# Mutating a nanobody against a DUF4325 protein

The target was a DUF4325 domain-containing protein from an unclassified Methanimicrococcus, and its sequence here may represent a single domain.

Target sequence: MIIQAKNYISTGFGSNDAKTISNLIDDLLRKEESVTIDFSGIDFYCTYFFNRGFTFRLDTMSQEEYDSKIKIIGLNKTGTAAYNLSYDNSVDYFKIPFEMRKARNEEIAELVEELIN

Starting nanobody (VHH): EVQLVESGGGLVQPGGSLRLSCAASGSISSGIEMAWYRQAPGKGRELVAGINQFGGKLYADSVKGRFTISRDNAKNTLYLQMNSLRPEDTAVYYCAFFVTLPFVGPFEEYWGQGTLVTVSS

Backbone model:
Amino acid sequence: MIIQAKNYISTGFGSNDAKTISNLIDDLLRKEESVTIDFSGIDFYCTYFFNRGFTFRLDTMSQEEYDSKIKIIGLNKTGTAAYNLSYDNSVDYFKIPFEMRKARNEEIAELVEELIN
Amino acid sequence: EVQLVESGGGLVQPGGSLRLSCAASGSISSGIEMAWYRQAPGKGRELVAGINQFGGKLYADSVKGRFTISRDNAKNTLYLQMNSLRPEDTAVYYCAFFVTLPFVGPFEEYWGQGTLVTVSS
């Protein structure tokens, strides 16, 4: 099943469009073995959009399962960079045992504050 | 923890200007994605303007040429300059902050409490 993202969302940015595309993917995967999202016509992206809309699923799916069920085409250069970063960060994050993730998030919050002043 | 507080809302006549501010405790960095959203009575929350992690800026079609998003790292403040205001710009305006750093969970988002903008004669 191939879905044109531009028919449902205006951007690859922020929380609202991410939640919209996420719900659509979930609905389709109840009926289909896989879904392909074509991002042609969408020009503005951020990494958080892909975190919230796509790669959070790596918490409960293996990479093999995720890659077989969820496919993305039609990204521009910045969209590809944002998705690859989202994917790689999520793979690394969800390998951390849940108990340790809570401690790491607190450490990361301190690091963000230090990096910014 | 990041906390966001909006200010600068108010009542203004059509054609007027307002400058919204969003003060962030602790951090705004080039790796953090930021946005202004708005919600008019009886409507869903919509994106007004955003800054992505690459420094690119996005505006809703309805505000292009009238609104300018910016940030001041020295003051830890996100701004929305709103010019040529129209009655349809009436809404509660929210700032939003999306964290995209490595090893941060995929749902790290922060929202302000909102500031009301009313454009009316």
């Amino acid at each position: 099943m191939i879905i044109q993202a531009k028919n449902y969302i205006s951007t690859g940015f922020g929380s609202n469009d991410a939640k919209t595309i996420s719900n659509l993917i979930d609905d389709l995967l109840r009926k289909e073995e896989s879904v392909t999202i074509d991002f042609s016509g969408i020009d503005f992206y951020c990494t958080y959009f892909f975190n919230r809309g796509f790669t959070f699923r790596l918490d409960t799916m293996s990479q093999e399962e995720y890659d077989s069920k969820i496919k993305i085409i039609g990204l521009n250069k910045t969209g590809t960079a944002a998705y690859n970063l989202s994917y790689d960060n999520s793979v690394d994050y969800f390998k951390i045992p849940f108990e340790m993730r809570k401690a790491r998030n607190e450490e990361i919050a301190e690091l963000v504050e230090e990096l910014i002043n | 923890e990041v906390q966001l507080v909006e200010s600068g809302g108010g009542l203004v006549q059509p054609g007027g200007s307002l400058r919204l501010s969003c003060a962030a405790s602790g951090s705004i960095s080039s790796g953090i994605e930021m946005a202004w959203y708005r919600q008019a009575p009886g409507k869903g929350r919509e994106l007004v303007a955003g800054i992505n992690q690459f420094g690119g800026k996005l505006y809703a079609d309805s505000v292009k040429g009238r609104f300018t998003i910016s940030r001041d790292n020295a003051k830890n403040t996100l701004y929305l300059q709103m010019n040529s205001l129209r009655p349809e710009d009436t809404a509660v305006y929210y700032c939003a902050f999306f964290v995209t750093l490595p090893f941060v969970g995929p749902f790290e988002e922060y929202w302000g409490q909102g500031t009301l903008v009313t454009v009316s004669s």

The site combined target loops around F13 and D43–C46 with helical surfaces that included Y48, Y93 and I108. Numbering runs sequentially along each chain, without an antibody scheme.

All structures and binding changes came from a prediction model's assessment of each variant's interface, not from measurement. Each trial mutated the incumbent, the best design up to that point, and was compared with it.

## Trial 1: F54V

Versus the incumbent, F54V was predicted to bind equally well, and it was not kept. The CDR2 phenylalanine had rested against target T78, A81 and A82, whereas the shorter valine made no lasting contact. Binder F103 meanwhile picked up target I96, so the ring's contacts were apparently dispensable or compensated.

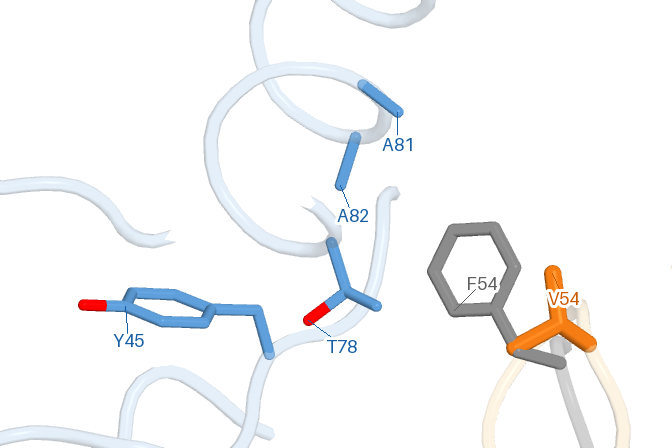
F54V beside target T78, A81 and A82, with the old side chain gray, the new one orange and target residues blue. Dashes in these pictures mark polar contacts in a single prediction; some don't hold up in repeat predictions, and the text doesn't count them.

## Trial 2: L58K

The L58K variant's predicted affinity rose above the incumbent's. Like leucine, the CDR2 lysine lay against target T11 and F44, but it also formed a salt bridge with target D43. Its hydrocarbon stem probably preserved the packing while its charged tip added an attraction. L58K was carried forward.

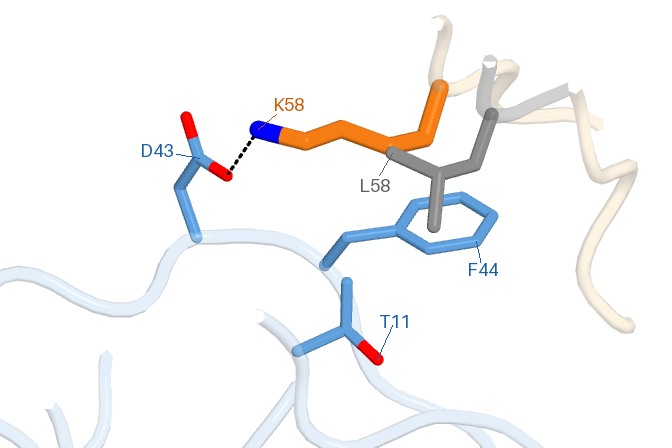
L58K with target T11, D43 and F44.

## Trial 3: G50K/G105S

With G50K/G105S present, the binder's modelled hold on the target loosened greatly, and both were discarded. In CDR2, G50 had only grazed target F13 and F44; lysine pressed against both and hydrogen-bonded to target T11. In CDR3, serine kept G105's backbone hydrogen bond to target N105 but lost the one to Y93.

Binder L47 and N52 also lost target F13, and binder Q53 stopped packing against target T47. Crowding by lysine was plausible, but the pairing left neither mutation individually accountable.

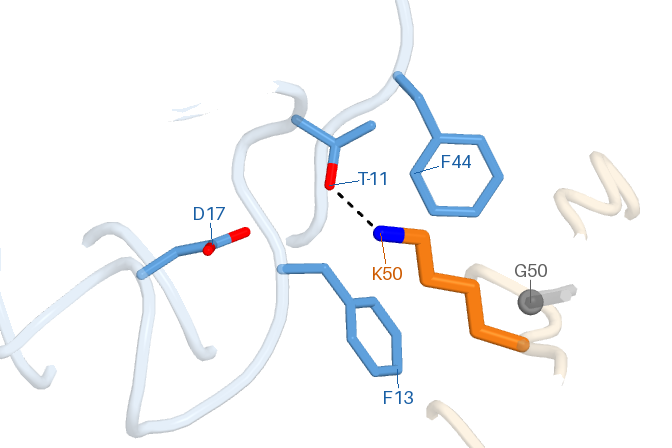
G50K with target T11, F13, D17 and F44.

## Trial 4: F98K/E108D

Against the incumbent, F98K/E108D was predicted to bind worse, and the CDR3 pair was dropped. F98 had covered target F13, G14, S15 and Y48; lysine kept Y48 and hydrogen-bonded to S15. E108 had brushed target Y48, while aspartate had no stable contact.

Binder F107 also lost target Y48, and binder E1 lost its hydrogen bond to the target E113 backbone. Removing the broad aromatic face may have mattered, though neither mutation was tested alone.

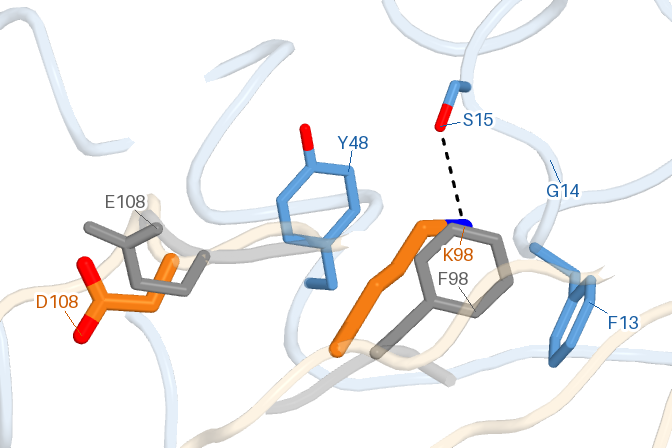
F98K/E108D with target F13, G14, S15 and Y48.

## Trial 5: G31I

The computed affinity of G31I stayed level with the incumbent's, so it was not adopted. Neither residue at this CDR1 position touched the target consistently, leaving the added hydrophobic bulk without a partner there. Binder T100's packing against target Y48 and binder E1's bond to target E113 disappeared without evident cost.

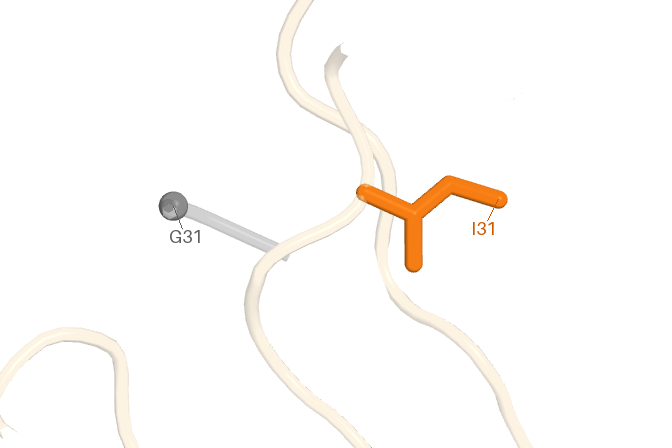
G31I, with the old binder laid onto the new pose and no target residue close enough to draw.

## Trial 6: G56Y

With G56Y in place, the binder's grip was predicted to hold steady. The CDR2 glycine had skimmed target F44, while tyrosine reached target T78. As in trial 1, an aromatic contact near T78 seemed to count for little. Glycine stayed.

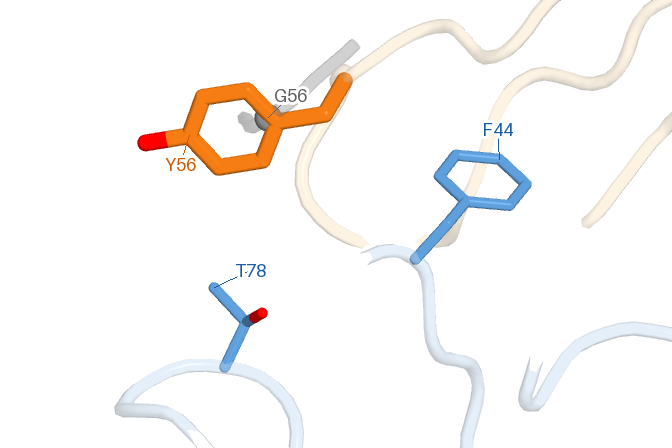
G56Y with target F44 and T78.

## Trial 7: E33D/P106I

Relative to the incumbent, E33D/P106I was predicted to bind better, and both were carried forward. In CDR1, aspartate retained glutamate's packing against target F13 and C46 but gave up its hydrogen bond to the target T47 backbone. In CDR3, proline had made only marginal contact with target N105, whereas isoleucine settled against N105 and I108.

The branched hydrophobic side chain may have fitted that helix better, or the shorter acid may have suited the space beside F13. The trial could not separate these contributions.

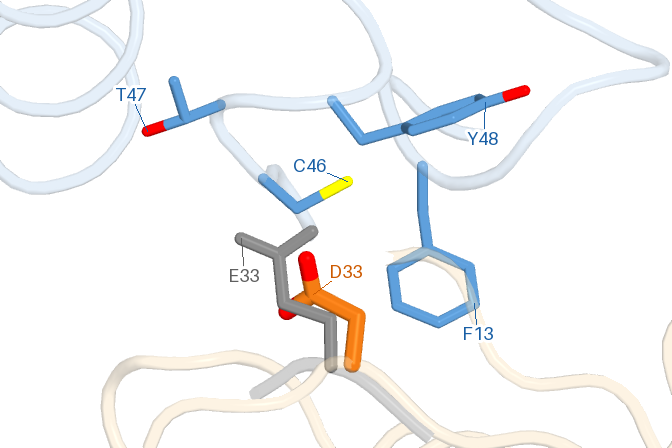
E33D with target F13, C46, T47 and Y48.

## Trial 8: F98W

The F98W variant's expected affinity matched the incumbent's, and phenylalanine was retained. In CDR3, tryptophan still covered target F13, G14 and Y48, though no longer S15. Binder T100 lost target Y48, binder F107 lost target R52, and binder E109 lost a salt bridge to target K19. The larger ring appeared tolerable, perhaps because it preserved an aromatic face.

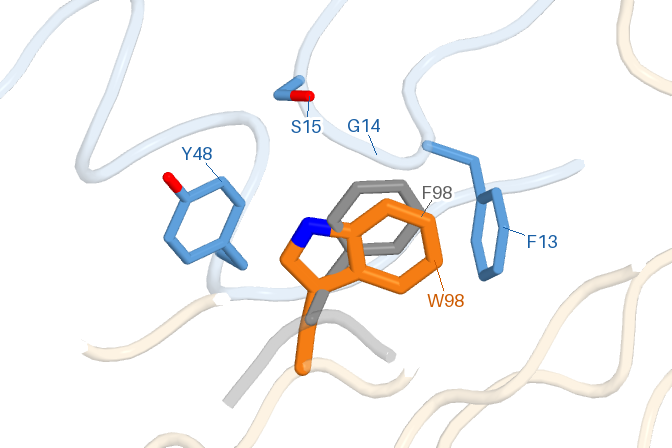
F98W with target F13, G14, S15 and Y48.

## Trial 9: Y110F

Given Y110F, the modelled hold on the target was essentially unchanged. Both rings at this CDR3 position leaned on target I116, suggesting that the tyrosine hydroxyl added little to a hydrophobic contact. The mutation was set aside.

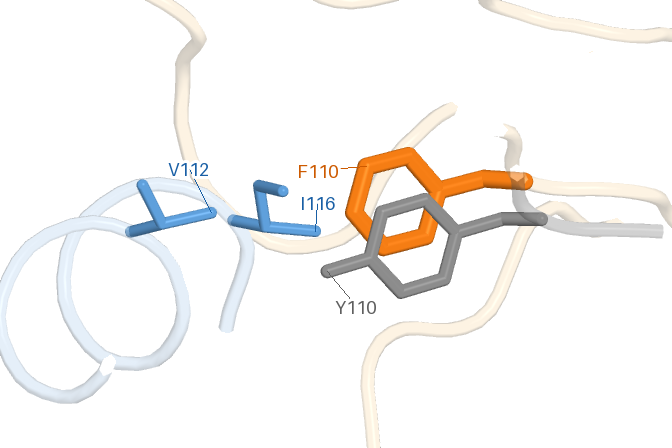
Y110F with target V112 and I116.

## Trial 10: F103R

Compared with the incumbent, F103R was predicted to bind about as well, and it was not kept. The CDR3 phenylalanine had lightly touched target Y93, R104 and I108; arginine was similarly distant from target N89, Y93 and R104. Such loose contact probably explained the tolerance for a new charge.

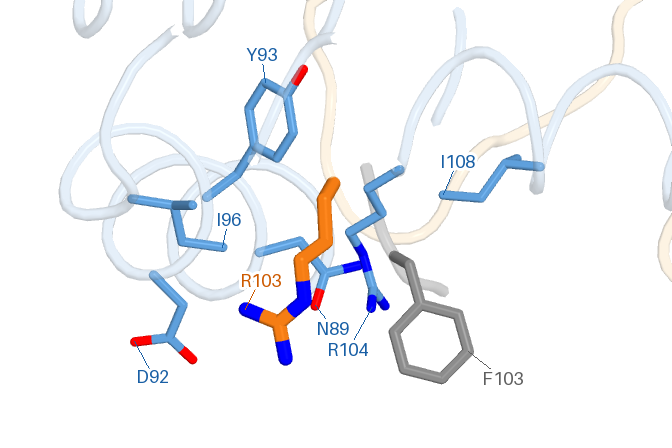
F103R with target N89, Y93, R104 and I108.

## Trial 11: G50I

The G50I variant's predicted affinity sank far below the incumbent's, and it was rejected. Where the CDR2 glycine had scarcely met target F13 and F44, isoleucine packed against both and against C46. However, the pose shifted: binder D33, A35 and N52 all lost target F13, although binder K58 gained it.

Both lysine and isoleucine at position 50 thus coincided with neighbours losing F13. Glycine probably left room that this target ring needed.

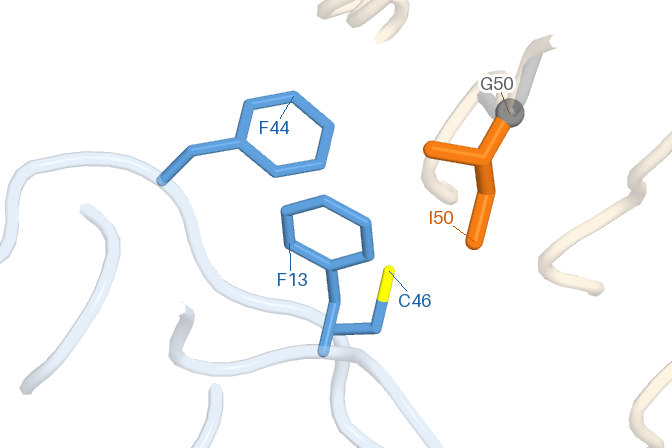
G50I with target F13, F44 and C46, the old binder laid onto the new pose.

## Trial 12: V104L

With V104L present, the binder's hold was predicted to remain much the same. The CDR3 valine had grazed target N89 and Y93, and the longer leucine lay against target R104 and I108 instead. The extra reach brought no apparent benefit, so valine stayed.

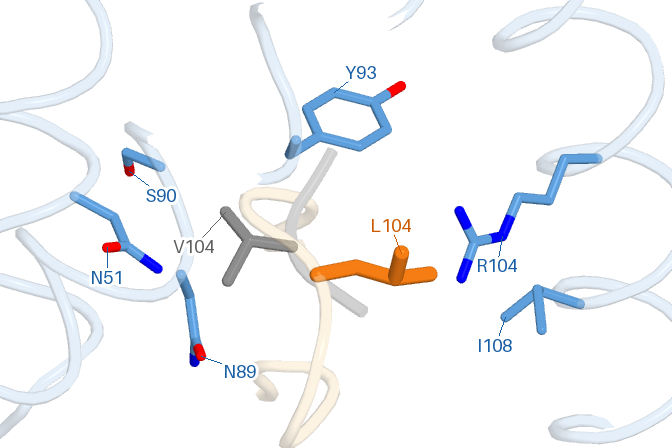
V104L with target N89, Y93, R104 and I108.

## Trial 13: V104T

Versus the incumbent, V104T was predicted to bind better, and it was carried forward. Threonine turned valine's glancing CDR3 contacts with target N89 and Y93 into packing against Y93 and I108.

Leucine had also reached I108 without a gain, so closer contact with Y93 was the likelier explanation. Threonine keeps valine's branched shape but swaps a methyl for a hydroxyl, which may have suited these partly polar surroundings, although no hydrogen bond was evident.

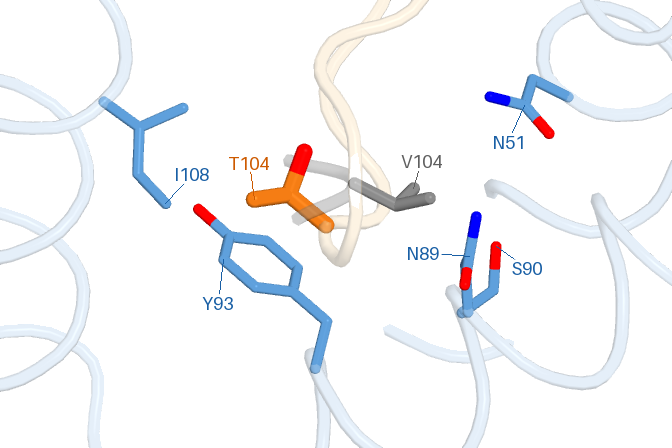
V104T with target N89, Y93 and I108.

## Trial 14: S27I

The modelled affinity of S27I remained level with the incumbent's, and serine was retained. The backbone of this CDR1 serine had hydrogen-bonded to the backbone of target I116 and N117, while isoleucine merely brushed I116. This pairing at the target's C-terminus seemed to contribute little.

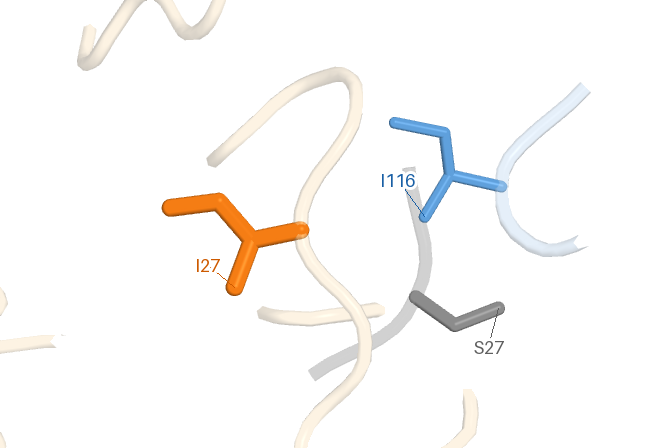
S27I with target I116, the old binder laid onto the new pose.

## Trial 15: N52G

Once N52G was introduced, the predicted hold on the target loosened sharply, and the mutation was discarded. The CDR2 asparagine had nestled against target F13 and F44 and hydrogen-bonded to the target Y45 backbone. Glycine kept only a faint contact with F44.

Binder L47 lost target F13, binder K58 lost target T11, and binder Q53 lost its bond to the target T47 backbone. A new hydrogen bond from binder T100 to target N51 did not compensate. Asparagine probably anchored CDR2, and glycine's flexibility may have compounded its removal.

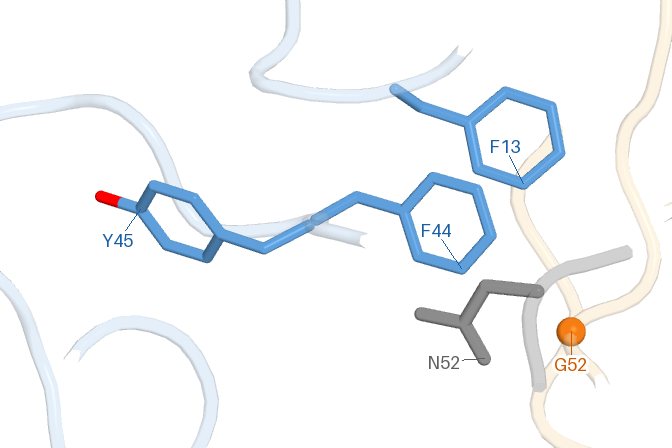
N52G with target F13, F44 and Y45.

## Trial 16: K57I

Against the incumbent, K57I was computed to bind equally well, and it was not adopted. Both lysine and isoleucine only skirted target F44. Unlike neighbouring K58, this CDR2 lysine had no salt bridge to the target to lose.

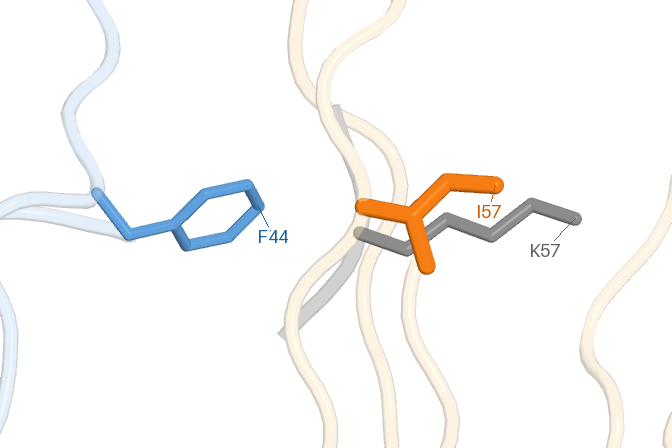
K57I with target F44.

## Trial 17: I51F

The I51F variant's predicted affinity stayed close to the incumbent's, so isoleucine remained. Both CDR2 residues had minimal contact with target F13 and F44, and binder V2 lost target I116. This side chain probably pointed away from the interface, which would explain why bulk was tolerated here but not at position 50.

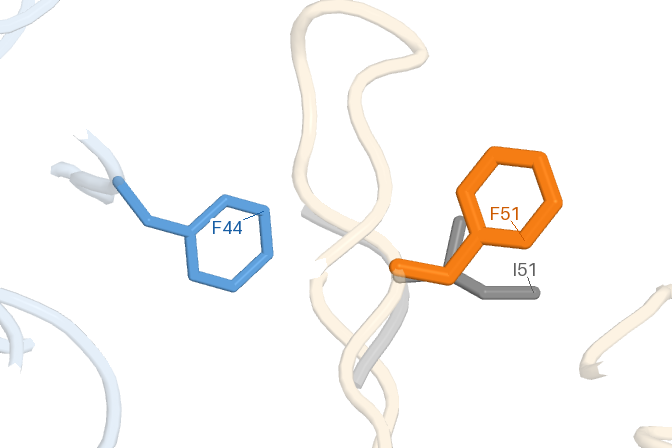
I51F with target F44.

## Trial 18: A35S

With A35S in place, the binder's grip was expected to hold about steady, and alanine was kept. Both small CDR1 side chains sat against target F13, so the added hydroxyl apparently fitted without helping. Binder S27 lost its backbone bond to target I116, again at no evident cost.

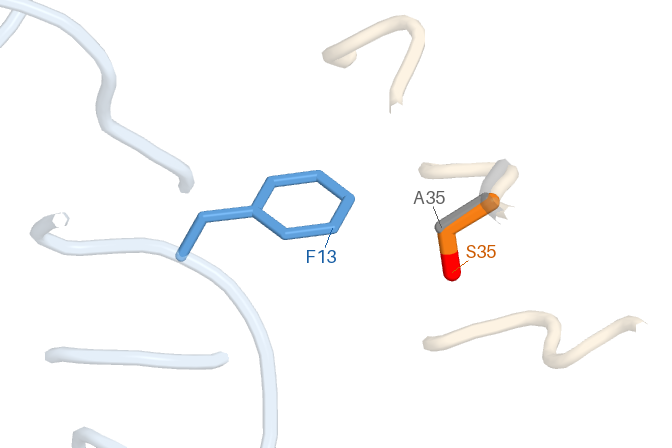
A35S with target F13.

## The resulting design

The best design carried E33D/L58K/V104T/P106I. It was predicted to bind far better than the starting nanobody, with a confidently modelled interface.

Final sequence: EVQLVESGGGLVQPGGSLRLSCAASGSISSGIDMAWYRQAPGKGRELVAGINQFGGKKYADSVKGRFTISRDNAKNTLYLQMNSLRPEDTAVYYCAFFVTLPFTGIFEEYWGQGTLVTVSS

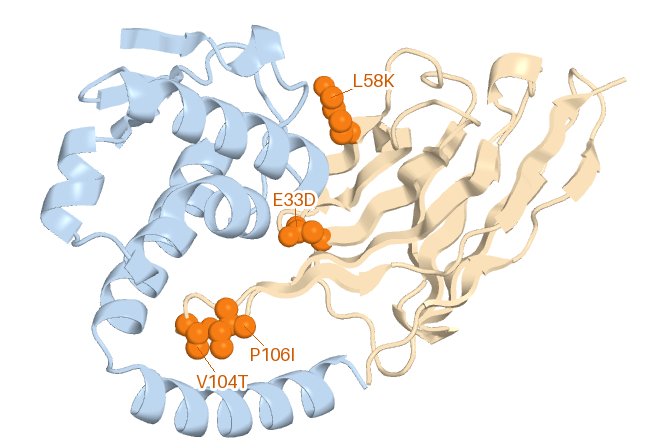
The whole final complex, with the target pale blue, the binder pale orange and side chains that differ from the start as orange spheres.

## What the target wants from a binder

The predictions favored a close fit around target F13 and F44. Binder position 50 did best as glycine, and position 52 as an asparagine that packed against both rings and bonded to the target Y45 backbone. Binder D33, L47 and a small residue at 35 completed the surroundings of F13. Lysine at 58 was favored for combining packing with a salt bridge to target D43.

In CDR3, the predictions supported an aromatic residue at 98, across target F13, G14 and Y48. They favored threonine at 104 against target Y93 and I108, and isoleucine at 106 against the same helical region, although I106 was only tested together with D33. Binder Q53, T100, L101, F107 and E109 also made contacts, but were never varied.

The changes to avoid, by these predictions, were bulk at 50, removal of the side chain at 52, and the F98K/E108D pair. Substitutions at 27, 31, 51, 54, 56, 57, 103 and 110 made little difference. New contacts were no guarantee of a predicted gain, especially when they displaced the packing around target F13.